Side-chain requirements of a minibinder against a Stenotrophomonas HEPN domain protein

A binding site that mixes long, charged side chains with small nonpolar patches poses a chemical problem: a binder must replace the water it displaces from polar groups while also fitting closely against the carbon surfaces between them. The target here, a HEPN domain-containing protein from Stenotrophomonas, offers such a site, mostly helical and rich in arginine. All structures and effects described are predictions from modelling, and none has been checked by experiment.

Target sequence: MSITEDDLLAYAKALAANDAEECQLRSSMSRSYYAAFHALLPLVEQLPPSAKCRGREVTHVEVTERLVEWKVDNVCPDLLSFRDVKARAQRAMDTARGKRVIADYRLSNEVTYSDAVGQIHRVEQVIRAARTLVGVVQAGQDAATG

Starting binder sequence: QNFYRLLNILEDALDEFMENGSERLARFIARAIEFILRFSDDPEIREEAQSSYDLFAKLYEAEIRRRLRR

In silico complex, binder last:
Amino acid sequence: MSITEDDLLAYAKALAANDAEECQLRSSMSRSYYAAFHALLPLVEQLPPSAKCRGREVTHVEVTERLVEWKVDNVCPDLLSFRDVKARAQRAMDTARGKRVIADYRLSNEVTYSDAVGQIHRVEQVIRAARTLVGVVQAGQDAATG
Amino acid sequence: QNFYRLLNILEDALDEFMENGSERLARFIARAIEFILRFSDDPEIREEAQSSYDLFAKLYEAEIRRRLRR
């Protein structure tokens, strides 16, 4: 039995108790970031490699770079459009990656309960956006092939 | 309609509240969420506002606990 991004997020939430030790909070920030990363992979693997990317693998940075370069042309007349959905996800993912680097590598930096719940919040934004946007890409691909 | 802009302002306010849990900022966040939930019919905007509220509730509770321990 394999696991999903939902399982990673649930584990991250369990680690982020208000009375959690700092190591638990750091682990929560890392696991929630990976939940977002894996939720984005189905979307970004369908997008062209970024101008900076020369390899086949979708690295941590490449995920965001493909979103930056993707032109989402659907415009909803409401306040949120697919362009806005992408921009929010892009911003949340950039922040989450930076916070994960702090949690994993910057041992002298303090990581708090507020940091962990903030990270989970950003990751939830990314996951919702990823699920919305993958439908947009698949609809465009279906229309392009007869 | 500027609900997307207000959602973005909310994210900035929540980030600031993590750093400085001021009562003025808390009131702004609460009022902004209430405004969105009262006046928006868009399920996606409402879901985003609910997510912001859930975070705010956790941050506010943590701030109260911190102050009570002192």

The 70-residue binder meets the target through its first and third helices. Each variant carries one mutation and is compared with the working design, meaning the best sequence found up to that point, initially the starting binder.

With L to H at position 55, the predicted affinity of the binder for the target falls steeply. Binder L55, in the third helix, rests against target V117, G118 and H121, whereas the histidine variant cannot be placed reliably on the target. A flat, polar ring probably fits poorly where leucine covers a largely nonpolar patch. Leucine stays.

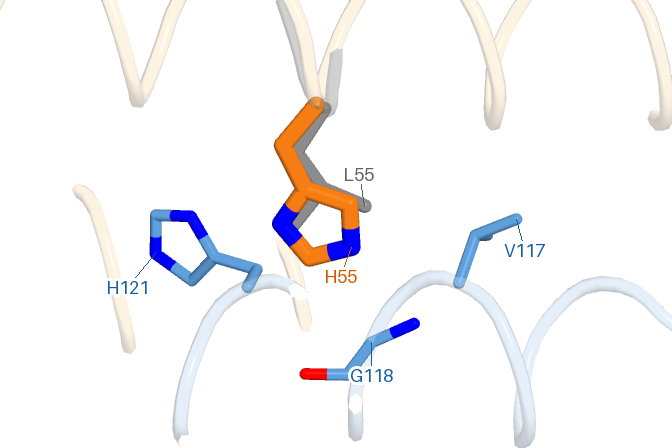
L to H at position 55, overlaid on the earlier design's pose near target V117, G118 and H121, with the old side chain gray, the new one orange and target residues blue. Each close-up shows one of several predicted models, with close polar atoms joined by dashes; only those that persist from model to model count as bonds in the text.

M to I at position 18 raises predicted binding above that of the working design. In the first helix, the methionine lies against target G118; the isoleucine instead contacts target S114 and D115. Elsewhere, binder N8 reaches target R91, and binder E19 forms a salt bridge with target K99 while coming close to the like-charged target D115. The shorter, branched side chain may let this helix settle more favorably. The variant becomes the working design.

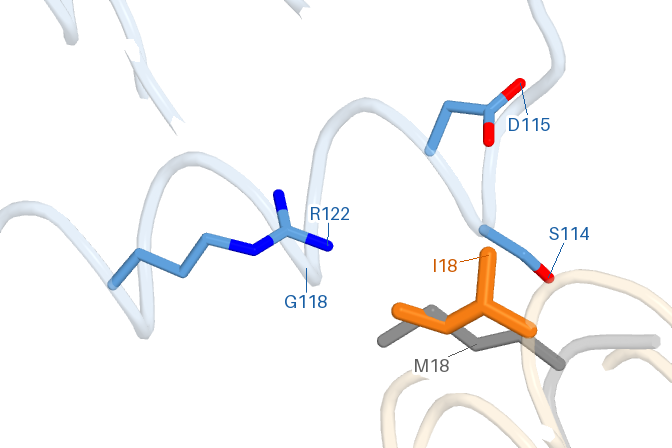
M to I at position 18, with target S114, D115, G118 and R122.

Predicted binding after Y to N at position 4 is about the same. Both residues touch target D84 from the first helix, and the asparagine adds hydrogen bonding to target R88. Binder D12 gains a salt bridge to target R91, but binder E48 loses one to target R88, and other packing shifts as well. These changes appear to cancel, and tyrosine is retained.

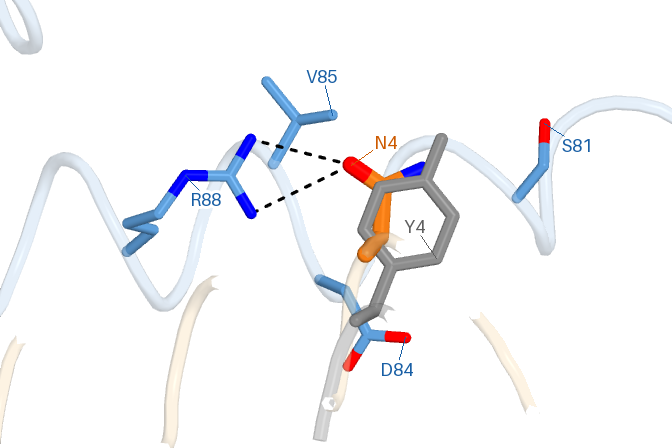
Y to N at position 4, with target S81, D84, V85 and R88.

A to H at position 62 is essentially neutral for predicted binding. The alanine, late in the third helix, sits against target Y113. Histidine keeps this contact and adds a hydrogen bond to N18 in a target loop. At the rim of an interface, such a bond may be worth little more than the bonds to water it replaces. Alanine remains.

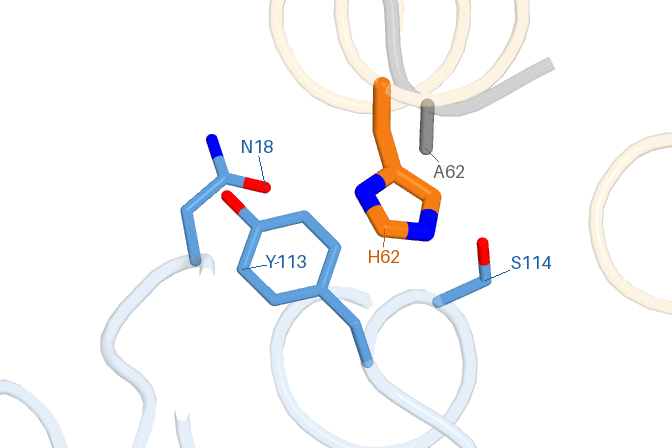
A to H at position 62, with target N18, Y113 and S114.

With L to H at position 55, now on the design containing I18, predicted affinity again drops sharply. The leucine's fit against target V117, G118 and H121 once more gives way to a complex with no dependable arrangement. The improvement at position 18 evidently cannot compensate, and the working design is unchanged.

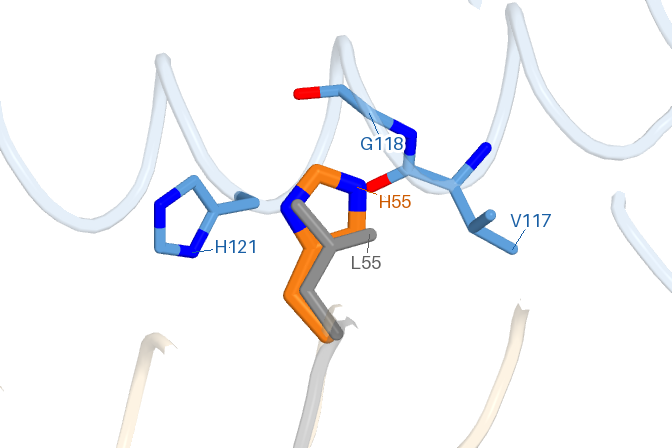
L to H at position 55, overlaid on the earlier design's pose beside target V117, G118 and H121.

E to L at position 11 puts predicted binding far below that of the working design. From the first helix, the glutamate lies against target H121 and Q125 and hydrogen-bonds to both. Leucine loses these contacts and touches target A92 instead. New polar contacts from binder N8 and D12 do not make up the difference, which suggests that this part of the site needs a hydrogen-bonding partner. Glutamate is kept.

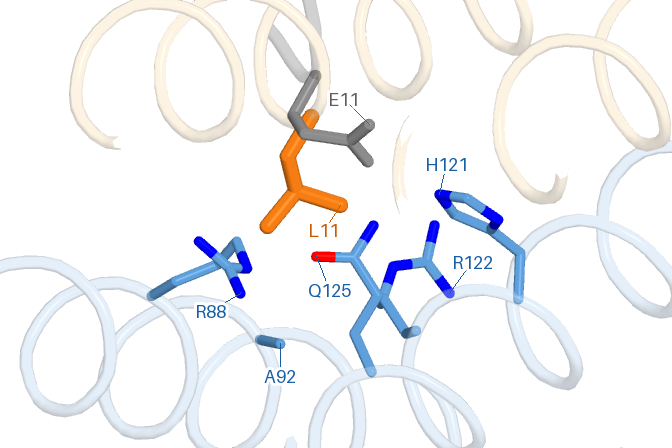
E to L at position 11, with target R88, A92, H121, R122 and Q125.

Modelled binding after S to Q at position 51 is weaker. The serine, in the third helix, hydrogen-bonds to target H121, whereas the longer glutamine bonds to target R128 instead. Binder D12 also gains a salt bridge to target R91, without offsetting the loss. A short hydroxyl side chain seems better matched to the distance to the histidine, and serine stays.

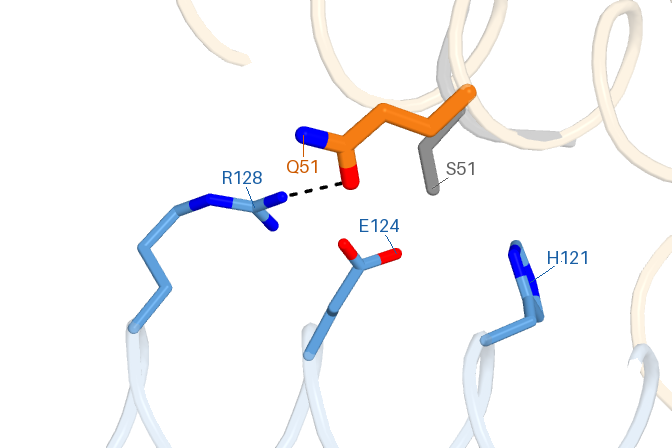
S to Q at position 51, with target H121, E124 and R128.

E to L at position 44 is a predicted gain for binding. The glutamate, in the third helix, has no persistent partner on the target, while leucine just grazes target F82, V85 and T132. A nonpolar side chain plausibly suits this patch better than a charge, although such light contact explains the gain only in part. This variant, with I18 and L44, becomes the working design.

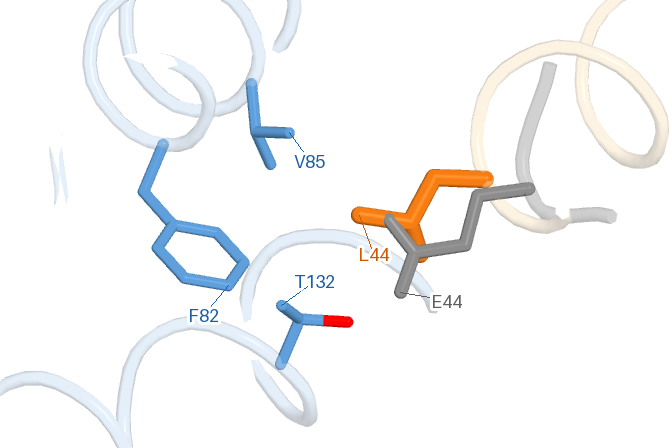
E to L at position 44, with target F82, V85 and T132.

With N to E at position 8, predicted affinity stays about where it was. The asparagine, in the first helix, hydrogen-bonds to target R88 and has a backbone hydrogen bond with target R91. Glutamate forms salt bridges with both arginines. Because a charged group costs more to strip of water, the ion pairs may offer no net advantage over neutral bonds. Asparagine is retained.

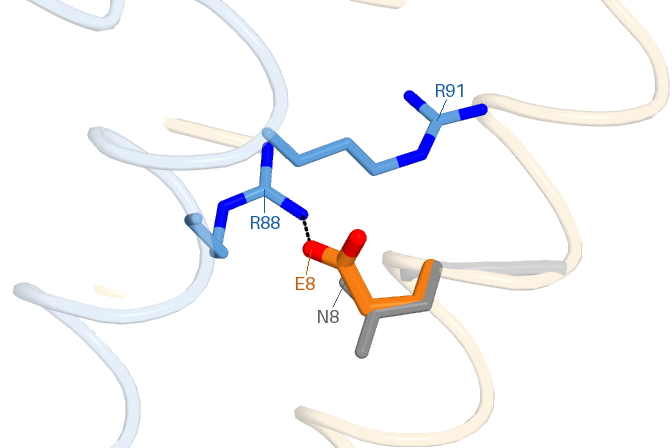
N to E at position 8, with target R88 and R91.

E to Q at position 48 lowers predicted binding relative to the working design. This third-helix glutamate forms salt bridges with target R88 and R128. Glutamine hydrogen-bonds to R128 and touches target Q125 but no longer engages R88, and binder S51 loses a hydrogen bond to R128. Since the two side chains are nearly the same size, the negative charge is probably what matters. Glutamate stays.

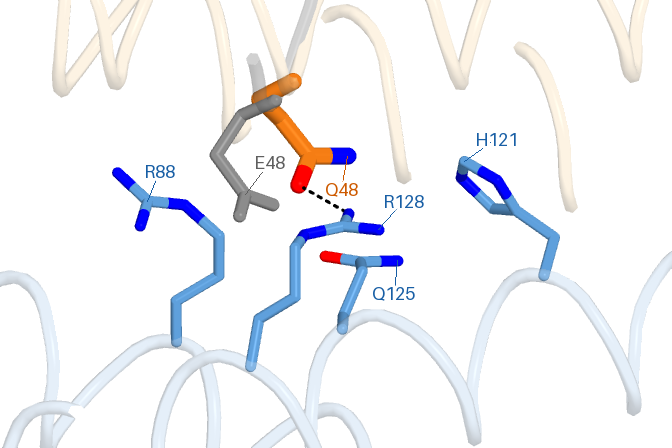
E to Q at position 48, with target R88, H121, Q125 and R128.

Computed binding after Q to L at position 1 is much the same. The glutamine, at the binder's N-terminus ahead of the first helix, only brushes target D84, and leucine makes no lasting contact. There seems to be little at stake here, and the mutation is not carried forward.

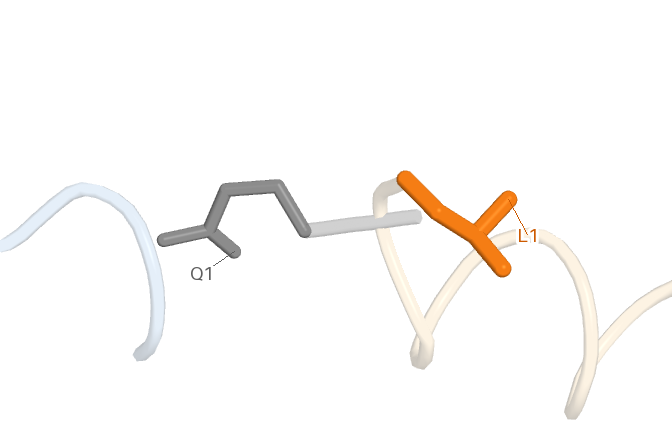
Q to L at position 1, with the old binder overlaid on the new pose and no target residue near enough to be drawn.

L to N at position 7 is a large predicted loss for binding. The leucine, in the first helix, leans on target R88, and asparagine fails to hold any target contact. Binder E48 trades its salt bridge with R88 for a hydrogen bond to target Q125, and binder S51 loses its bond to target R128. Leucine may support the arginine's hydrocarbon stem and so position it for polar partners. It is kept.

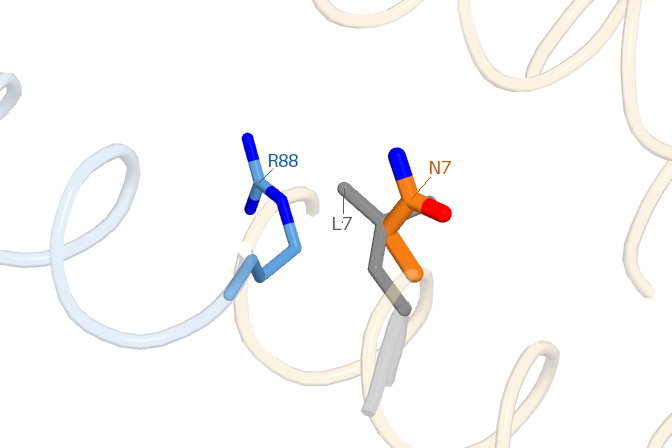
L to N at position 7, with target R88.

With E to D at position 11, predicted affinity is nearly unchanged. In the current working design the glutamate contacts and hydrogen-bonds to target H121. The shorter aspartate instead forms a salt bridge with target R88 and a hydrogen bond with target Q125. Together with the leucine variant, this suggests that a carboxylate matters more here than its particular partner. Glutamate remains.

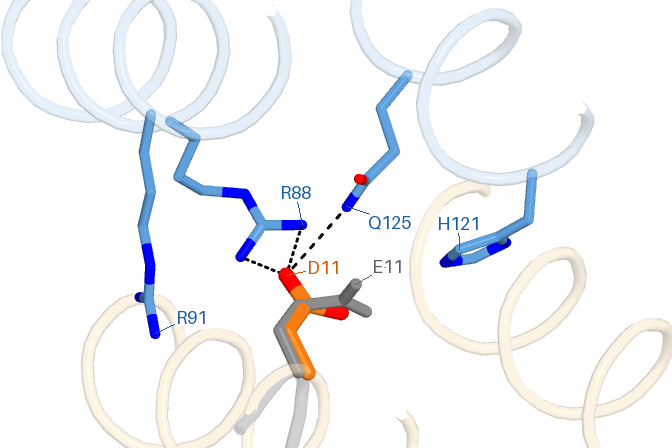
E to D at position 11, with target R88, R91, H121 and Q125.

E to Y at position 19 leaves predicted binding level with the working design. The first-helix glutamate pairs with target K99 but lies near the like charge of target D115. Tyrosine hydrogen-bonds to both, apparently giving up an attraction and a repulsion together. Binder D15 gains a salt bridge to target R91, while binder I18 loses contact with D115. The mutation is not adopted.

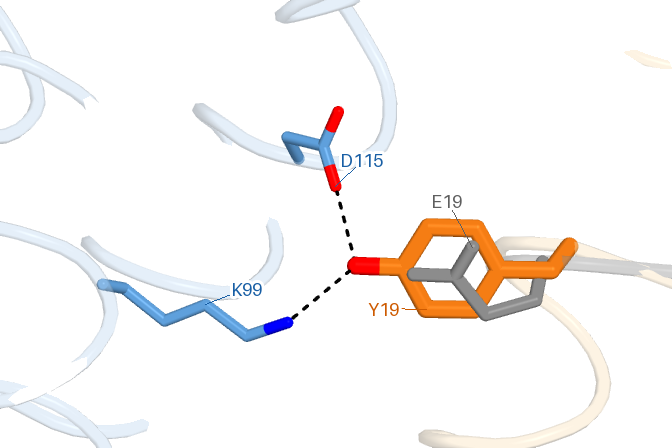
E to Y at position 19, with target K99 and D115.

Predicted binding after D to E at position 15 is about the same. Either acid reaches from the first helix to form a salt bridge with target R122, whose flexible side chain can presumably absorb the difference in length. Binder I18 loses its contact with target D115 at no evident cost. Aspartate stays.

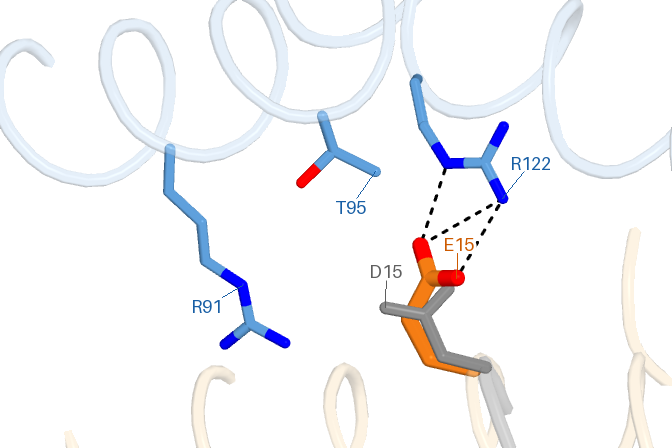
D to E at position 15, with target R91, T95 and R122.

L to E at position 7 is a loss for predicted binding. In place of leucine's packing against target R88, glutamate only skims R88 and target Q125 and forms no salt bridge. Binder N8 also loses its hydrogen bond to R88. As with asparagine, a polar side chain seems unable to supply the nonpolar support, even when its charge complements the arginine. Leucine is retained.

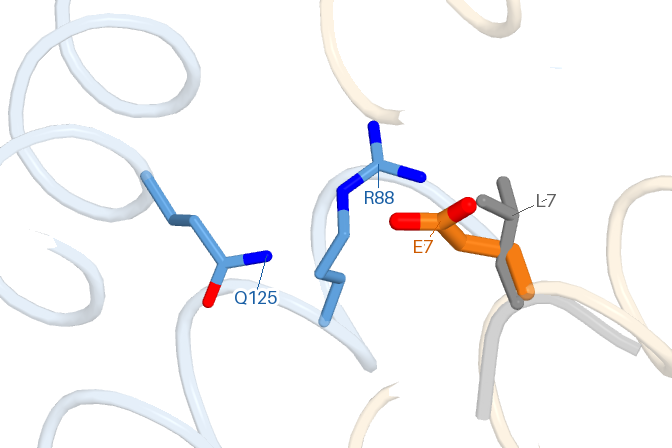
L to E at position 7, with target R88 and Q125.

With N to V at position 8, predicted affinity falls. Valine rests against target R88 but gives up the asparagine's hydrogen bonding to R88 and target R91, and a new salt bridge from binder E11 to R88 does not compensate. Given that glutamate is tolerated, this position appears to need a polar group for the arginine tips. Asparagine stays.

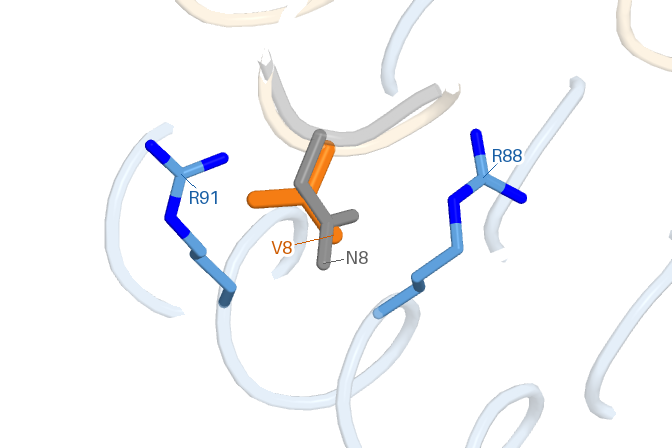
N to V at position 8, with target R88 and R91.

The best design overall carries M to I at position 18 and E to L at position 44. It is predicted to bind much more strongly than the starting binder, and its interface is modelled with confidence.

Final binder sequence: QNFYRLLNILEDALDEFIENGSERLARFIARAIEFILRFSDDPLIREEAQSSYDLFAKLYEAEIRRRLRR

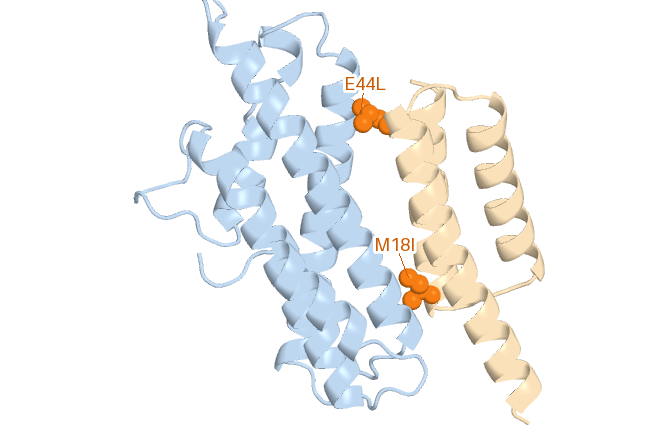
The final complex, with the target pale blue, the binder pale orange and the side chains that differ from the start as orange spheres.

The predictions favor a binder that meets both the carbon surfaces and the polar groups of this site. On the nonpolar side, they favor leucine at binder position 55 over target V117, G118 and H121, leucine at 7 against target R88, isoleucine at 18 beside target S114 and D115, and leucine at 44 near target F82 and V85. On the polar side, they favor an acid of either length at binder position 11, glutamate at 48 between target R88 and R128, a small hydrogen-bonding residue at 51 for target H121, and asparagine or glutamate at 8 for target R88 and R91. Either acid serves at binder position 15 opposite target R122, and positions 1, 4, 19 and 62 tolerate the alternatives tried, with no predicted benefit from added hydrogen bonds.

The largest predicted penalties come from histidine at binder position 55, asparagine at 7 and leucine at 11. Glutamate at 7, valine at 8 and glutamine at 48 or 51 are also disfavored. Target R88 captures the general preference: in the modelled complex it is best served by nonpolar packing from binder L7, with hydrogen bonding from N8 and opposite charge from E48.